Q: The target is a DUF835 domain-containing protein from Archaea, possibly just one domain of it.

Target sequence: MGLFSRKARAPKADGEKGLGITRKYNIAPGHSYVIEESPPDISFDAFVNIVSTVDTGGKKSIGLAVSRQHSDLIRQKYGLETTSIYWLATRAGQDVISPTNLGILTHTLVQFVEDNPGGIILLDGIEYLVSNNDFNKVLRTIDQVNDHISQSQAIMIIPVDPRAFDQKELALLERNMEKMAASRPKK

Starting binder sequence: MSIEDRLRQARLAELRAELNRLKDQKAAVFQKYSDGDITDPEFKRKARRLFRQIMEVDRQMAELL

A model of the two together, with the target as the first chain:
């Protein structure tokens, strides 16, 4: 049987108070989430809503995104100016992380969680990372970040295209993460 | 545009220029690491400092937007 053969899991309500909007998406602090969608859609919707919305304590969540599209396009599409957005690409430039440099990617994500223990990460482009690296190296990178998330109040969301992975690879990617619903939250 | 709006936009322009400068410095640190010109601990220290400075500029900009 796959990774625990379970349906979508709802986090416990008490873990949601620090991010008021996280109840809309049924996600909780201290957890990493995988969402099976192609193209990425609900993952970006959740991320943008969380970083754009003032919670019940009057505080906005701090976010970091890794995107397959240029950061300027993401900023323009979603109205994000001050959010950290990295372009996963082989080009040189500001806010670019090479898909072959898992060391820079790992440091960037871990440092963000350490400095922003209640922040949110959107990590897109897993398929691109795997095409540029050994699958097990990418898996270890994700597991390392997951360990830091679990020891914090941060959230990580990872969209994956399930068609890009064989059954064993997908099961391994999802093993230590919660599954996020592939449908829009109500109202 | 009001005088208050002009002052806000001027401050945002200053912050965007600072942000651009810091991001250039961070990109250079990333390149040195990729080239093998600095050690892992040196990379981590420099990248952490620049990331924190960038986050502070972003925070100040967010207050003005």
């Amino acid at each position: 049987m796959g990774l625990f053969s379970r349906k979508a899991r709802a986090p416990k309500a008490d873990g949601e108070k620090g991010l008021g909007i996280t109840r809309k998406y049924n996600i909780a602090p201290g957890h990493s989430y995988v969402i099976e969608e192609s193209p990425p859609d609900i993952s970006f919707d959740a991320f943008v809503n969380i970083v754009s919305t003032v919670d019940t304590g009057g505080k906005k969540s701090i976010g970091l995104a890794v995107s397959r599209q240029h950061s300027d396009l993401i900023r323009q599409k979603y109205g994000l100016e001050t959010t950290s957005i990295y372009w996963l690409a082989t080009r040189a430039g500001q806010d670019v992380i090479s898909p072959t440099n898992l060391g820079i990617l790992t440091h960037t994500l871990v440092q963000f969680v350490e400095d922003n223990p209640g922040g949110i990460i959107l990590l897109d482009g897993i398929e691109y990372l795997v095409s540029n690296n050994d699958f097990n190296k990418v898996l270890r990178t994700i597991d390392q970040v997951n360990d830091h998330i679990s020891q914090s109040q941060a959230i990580m969301i990872i969209p994956v295209d399930p068609r890009a992975f064989d059954q064993k690879e997908l099961a391994l990617l999802e093993r230590n993460m919660e599954k996020m619903a592939a449908s829009r939250p109500k109202k | 545009m009001s005088i208050e709006d002009r002052l806000r936009q001027a401050r945002l322009a200053e912050l965007r220029a600072e942000l651009n400068r810091l991001k250039d410095q961070k990109a250079a640190v990333f390149q040195k690491y990729s080239d093998g010109d600095i050690t892992d601990p040196e990379f981590k220290r420099k990248a952490r400092r620049l990331f924190r400075q960038i986050m502070e500029v972003d925070r100040q900009m967010a207050e003005l937007l």

A: All structures and outcomes here come from computation, not from experiment.

Q: Consider changing the binder's leucine 65 to valine. This terminal residue rests against the target's Glu81. Does that raise, lower or preserve binding?

A: It lowers predicted binding sharply. Val65 finds no lasting contact, and the hydrogen bond from the binder's Asn20 to the target's Gln94 disappears. Valine is probably too short to reach Glu81.

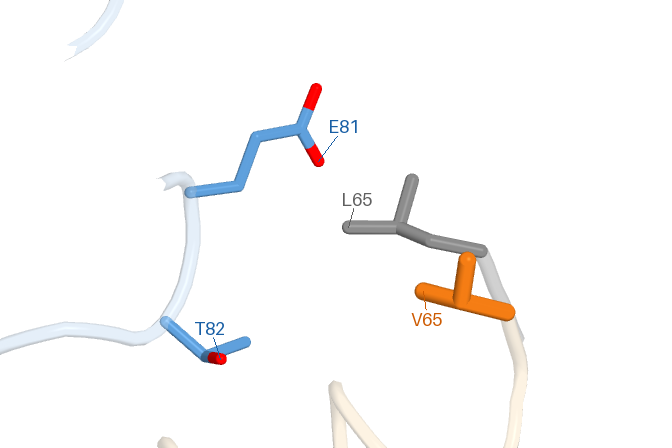
Leucine 65 to valine beside the target's Glu81 and Thr82, with the old side chain gray, the new one orange and target residues blue. In every panel, a dashed line is a polar contact in that particular model; some don't hold up in repeat predictions, and the text doesn't count them.

Q: Lys26, in the binder's first helix, hydrogen-bonds to Tyr86 on a target strand. Would lysine 26 to histidine be a gain or a loss?

A: A large predicted loss. His26 lies against Tyr86 without the hydrogen bond, and the binder's Asn20 again loses its bond to Gln94. The stiff ring may be unable to place a polar atom where it is needed.

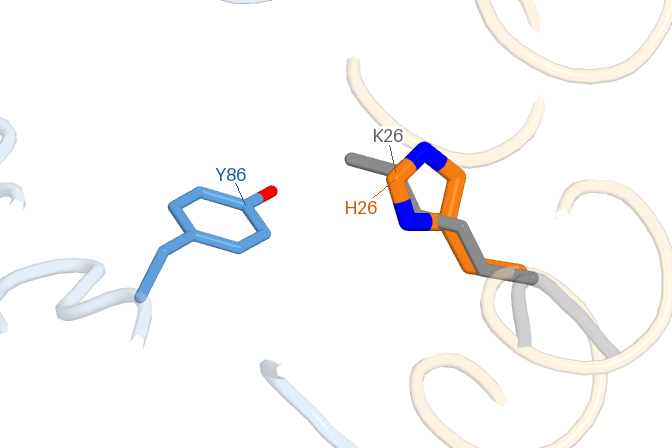
Lysine 26 to histidine beside the target's Tyr86.

Q: Do lysine 26 to glutamine and methionine 55 to leucine together make a weaker binder? Lys26 bonds to the target's Tyr86, while Met55, in the second helix, touches its Ile62.

A: Yes, far weaker by prediction. The binder cannot be placed reliably on the target, and this round alone cannot say which change is responsible.

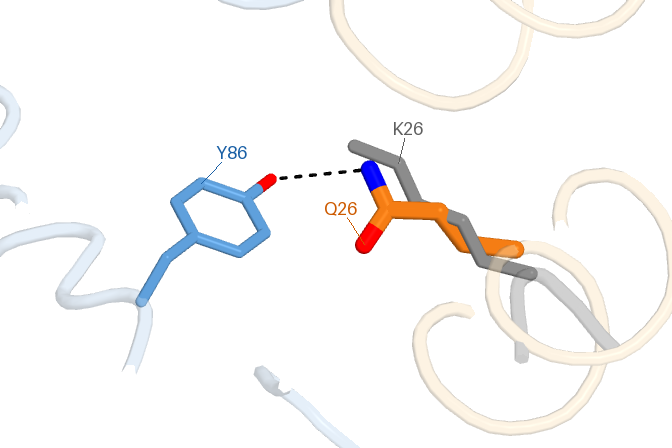
Lysine 26 to glutamine beside the target's Tyr86.

Q: In the first helix, Arg16 forms a salt bridge with the target's Glu81. In the second, Phe43 nestles against its Ile104 and His107. With arginine 16 to glutamine and phenylalanine 43 to isoleucine, does the binder become less sticky?

A: Yes, it is predicted to be much less sticky, with no dependable binding position. One change removes a charge and the other a broad aromatic face, so either could matter.

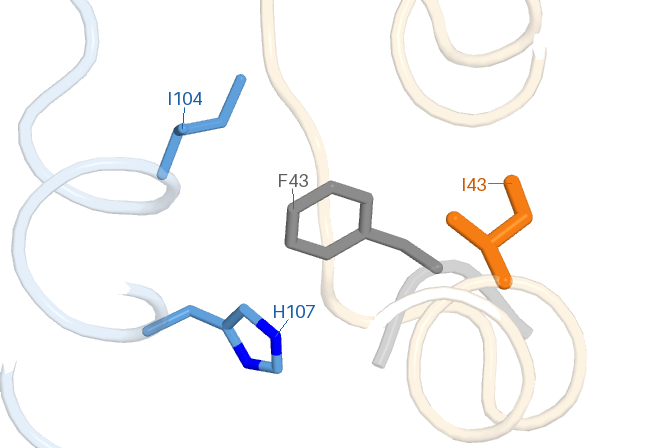
Phenylalanine 43 to isoleucine beside the target's Ile104 and His107.

Q: Back at the binder's tip, next to the target's Glu81, does leucine 65 to aspartate alter its hold?

A: Yes, its modelled hold is far weaker, and its placement is uncertain. Aspartate is short, like valine, and would also bring negative charge toward a glutamate. Both results suggest that leucine's nonpolar reach matters.

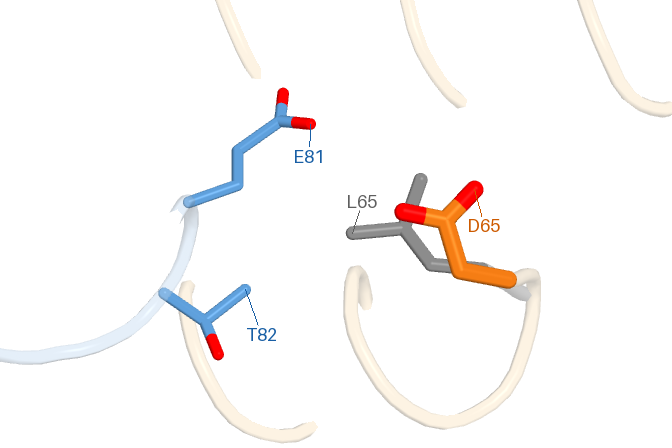
Leucine 65 to aspartate, overlaid on the earlier design's pose, near the target's Glu81 and Thr82.

Q: Asp24, in the first helix, hydrogen-bonds to Gln94 in a target loop. What is the consequence of aspartate 24 to asparagine for engagement?

A: Weaker engagement is predicted. Asn24 keeps the bond to Gln94, so the contacts do not explain the drop. Perhaps the charged carboxylate accepts that bond more strongly than a neutral amide does.

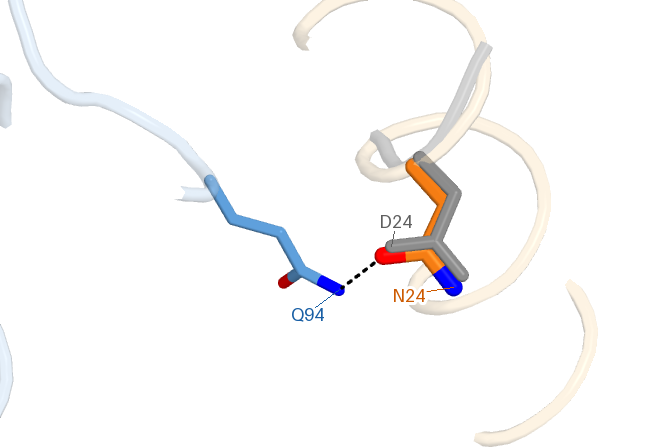
Aspartate 24 to asparagine beside the target's Gln94.

Q: Consider lysine 26 to methionine, at the binder position that bonds to the target's Tyr86. Does binding rise, fall or hold steady?

A: It falls steeply in the prediction, and no trustworthy arrangement emerges. Methionine is long and flexible like lysine, but is a poor hydrogen-bond partner, which suggests that Tyr86 needs a polar tip opposite it.

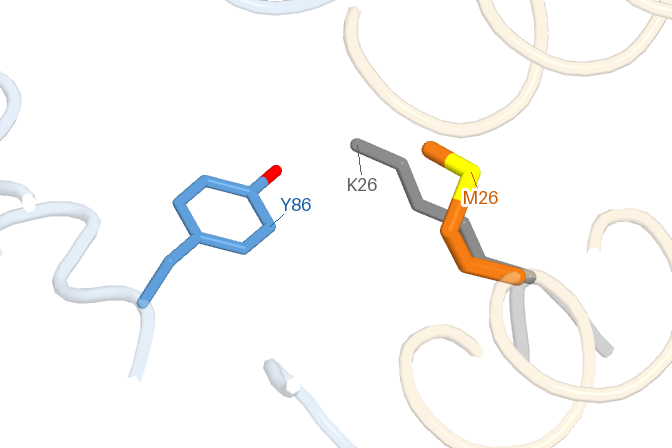
Lysine 26 to methionine, overlaid on the earlier design's pose, near the target's Tyr86.

Q: Lys23, in the first helix, lies along the target's Gln94 and Asp95 and forms a salt bridge with Asp95, but is also close to its positive Arg75. Is lysine 23 to asparagine a gain or a loss?

A: A heavy computed loss, leaving the binder's position unresolved. Lysine's reach and salt bridge probably outweigh any repulsion from Arg75.

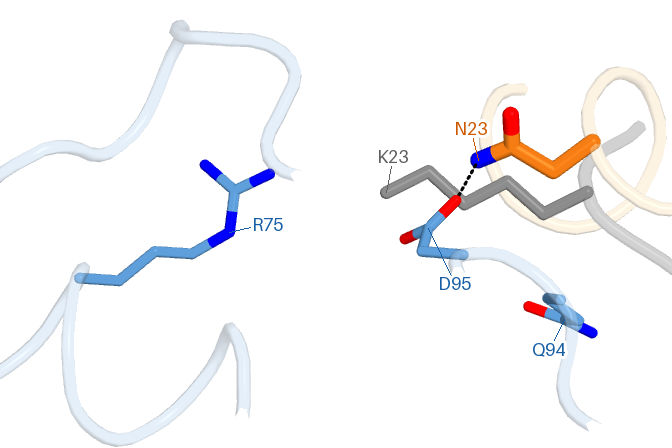
Lysine 23 to asparagine among the target's Arg75, Gln94 and Asp95.

Q: Does lysine 26 to glutamine on its own, opposite the target's Tyr86, make a weaker binder?

A: No, it is predicted to be far stronger, and it becomes the best design so far. Gln26 both hydrogen-bonds to Tyr86 and sits snugly against it. Its flexible arm and amide tip seem to combine the bond that lysine makes with the packing that histidine offers. This also implicates methionine 55 to leucine in the earlier paired loss, at least alongside Gln26.

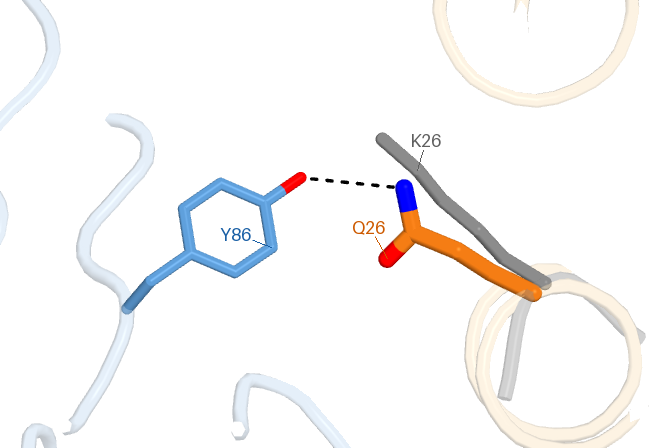
Lysine 26 to glutamine beside the target's Tyr86.

Q: With Gln26 carried forward, the second helix has Arg48 touching the target's Gln111 and forming salt bridges with Glu114 and Asp115. Arg52 also leans on and pairs with Asp115. Do arginine 48 to asparagine and arginine 52 to histidine make the binder less sticky?

A: Yes, far less sticky in the prediction than the best design so far, with no convincing placement. Shorter, largely uncharged side chains probably cannot serve this acidic patch, though the effects of the two changes cannot be separated.

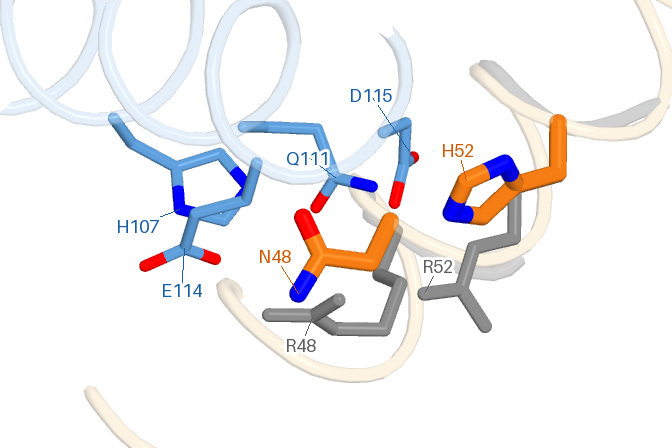
Arginine 48 to asparagine and arginine 52 to histidine, overlaid on the earlier design's pose, near the target's His107, Gln111, Glu114 and Asp115.

Q: Phe51, in the second helix, fits against the target's Leu64, Gln111 and Phe112. With phenylalanine 51 to leucine, does the binder hold on any differently?

A: Yes, it is expected to lose much of its hold. The binder shifts, Leu51 has no stable partner, and the salt bridge from Arg48 to the target's Glu114 breaks. The larger ring likely anchors this helix.

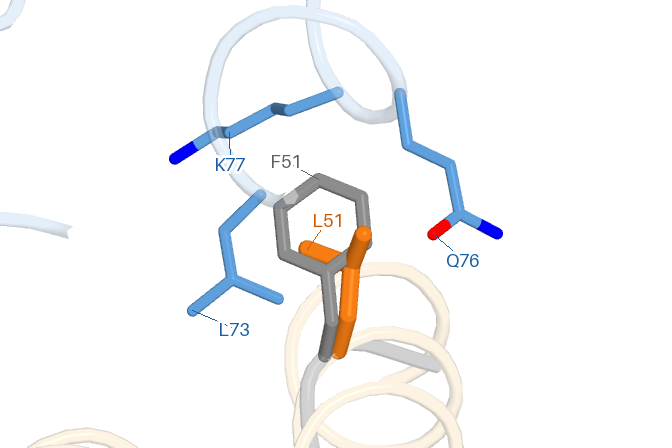
Phenylalanine 51 to leucine, with the old binder overlaid on the new pose, and the target's Leu73, Gln76 and Lys77.

Q: Arg16 pairs with the target's Glu81, and Ala62, late in the second helix, touches its Thr82. What do arginine 16 to proline and alanine 62 to methionine mean for engagement?

A: Probably much weaker engagement, as the predicted complex is unreliable. Proline removes the salt bridge and tends to disrupt helices, while methionine may crowd Thr82. Neither is tested alone.

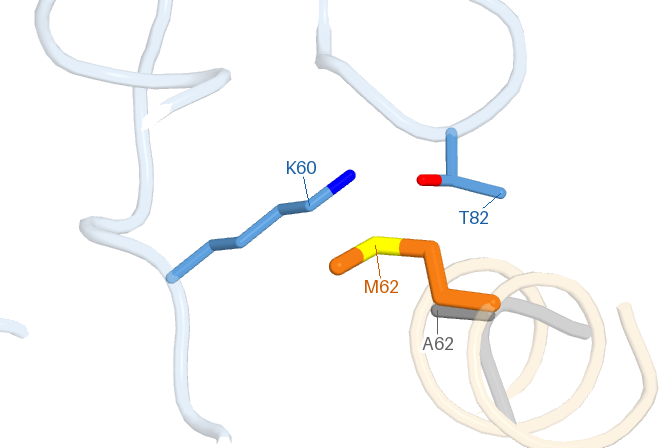
Alanine 62 to methionine, overlaid on the earlier design's pose, near the target's Lys60 and Thr82.

Q: Consider phenylalanine 51 to isoleucine, again facing the target's Leu64, Gln111 and Phe112. Does it raise, lower or preserve binding?

A: It greatly lowers computed binding. Like leucine, isoleucine keeps no consistent contact, and the binder's Arg48 loses its bridge to Glu114. Being hydrophobic seems insufficient without the ring's size and flat shape.

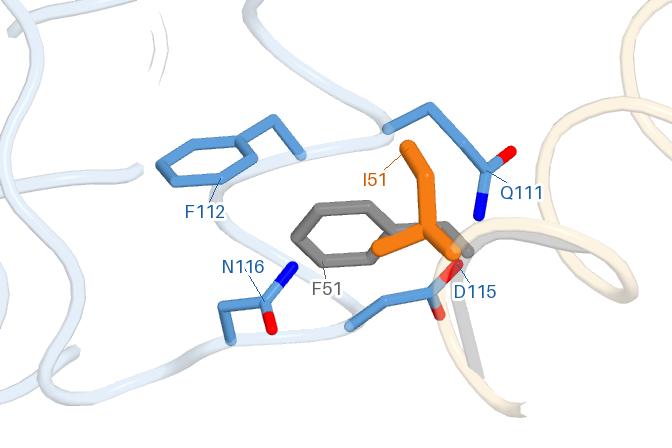
Phenylalanine 51 to isoleucine, with the old binder overlaid on the new pose, and the target's Gln111, Phe112, Asp115 and Asn116.

Q: Would aspartate 24 to lysine, where the binder hydrogen-bonds to the target's Gln94, be a gain or a loss?

A: A large modelled loss. Lys24 touches Gln94 and makes a backbone hydrogen bond with it, but the binder's Asn20 loses its own backbone bond to Gln94, and Arg48 loses its bridge to Glu114. Together with the asparagine result, this suggests a preference for negative charge here.

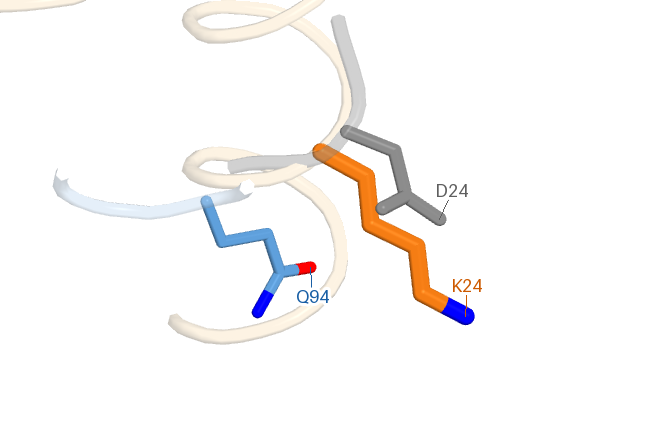
Aspartate 24 to lysine beside the target's Gln94.

Q: Arg21, in the first helix, has no regular contact with the target, while Asp58, in the second, rests on its Thr82. Do arginine 21 to glutamate and aspartate 58 to asparagine make a weaker binder?

A: No, a stronger one by prediction, and both are kept. Glu21 still has no regular contact and Asn58 stays on Thr82, but the binder's Met61 now settles against Glu81 and Thr82. Removing a negative charge near Glu81 may let the helix sit closer, though neither change can be credited alone.

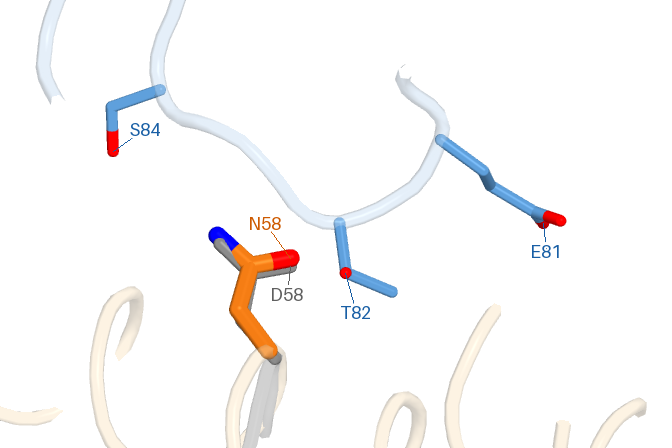
Aspartate 58 to asparagine near the target's Glu81, Thr82 and Ser84.

Q: Which design is best overall?

A: The one combining arginine 21 to glutamate, lysine 26 to glutamine and aspartate 58 to asparagine. It is predicted to bind far better than the start, with a confidently modelled interface.

Its sequence: MSIEDRLRQARLAELRAELNELKDQQAAVFQKYSDGDITDPEFKRKARRLFRQIMEVNRQMAELL

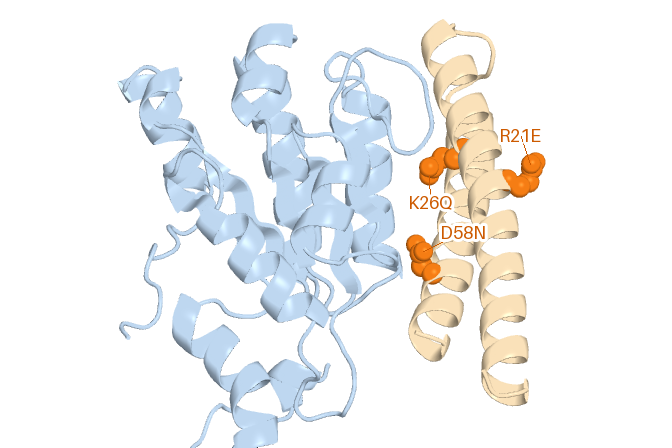
The whole final complex, with the target pale blue, the binder pale orange and side chains that differ from the start as orange spheres.

Q: What does this target want from a binder?

A: On the binder's first helix, the predictions favor glutamine at 26 to bond with and pack against the target's Tyr86. They also favor a long, positive side chain at 23 for Asp95, and aspartate at 24, which joins Asn20 in holding Gln94. Toward the other end, they favor an aromatic ring at 51 against the target's Leu64 and Phe112, and leucine's reach at 65 beside Glu81.

Paired changes give less certain support for arginines at 16, 48 and 52 facing the target's acidic residues, phenylalanine at 43, methionine at 55, alanine at 62, and Glu21 together with Asn58.

The predictions argue against smaller aliphatic residues at 51, short ones at 23 or 65, losing the negative charge at 24, and histidine or methionine at 26.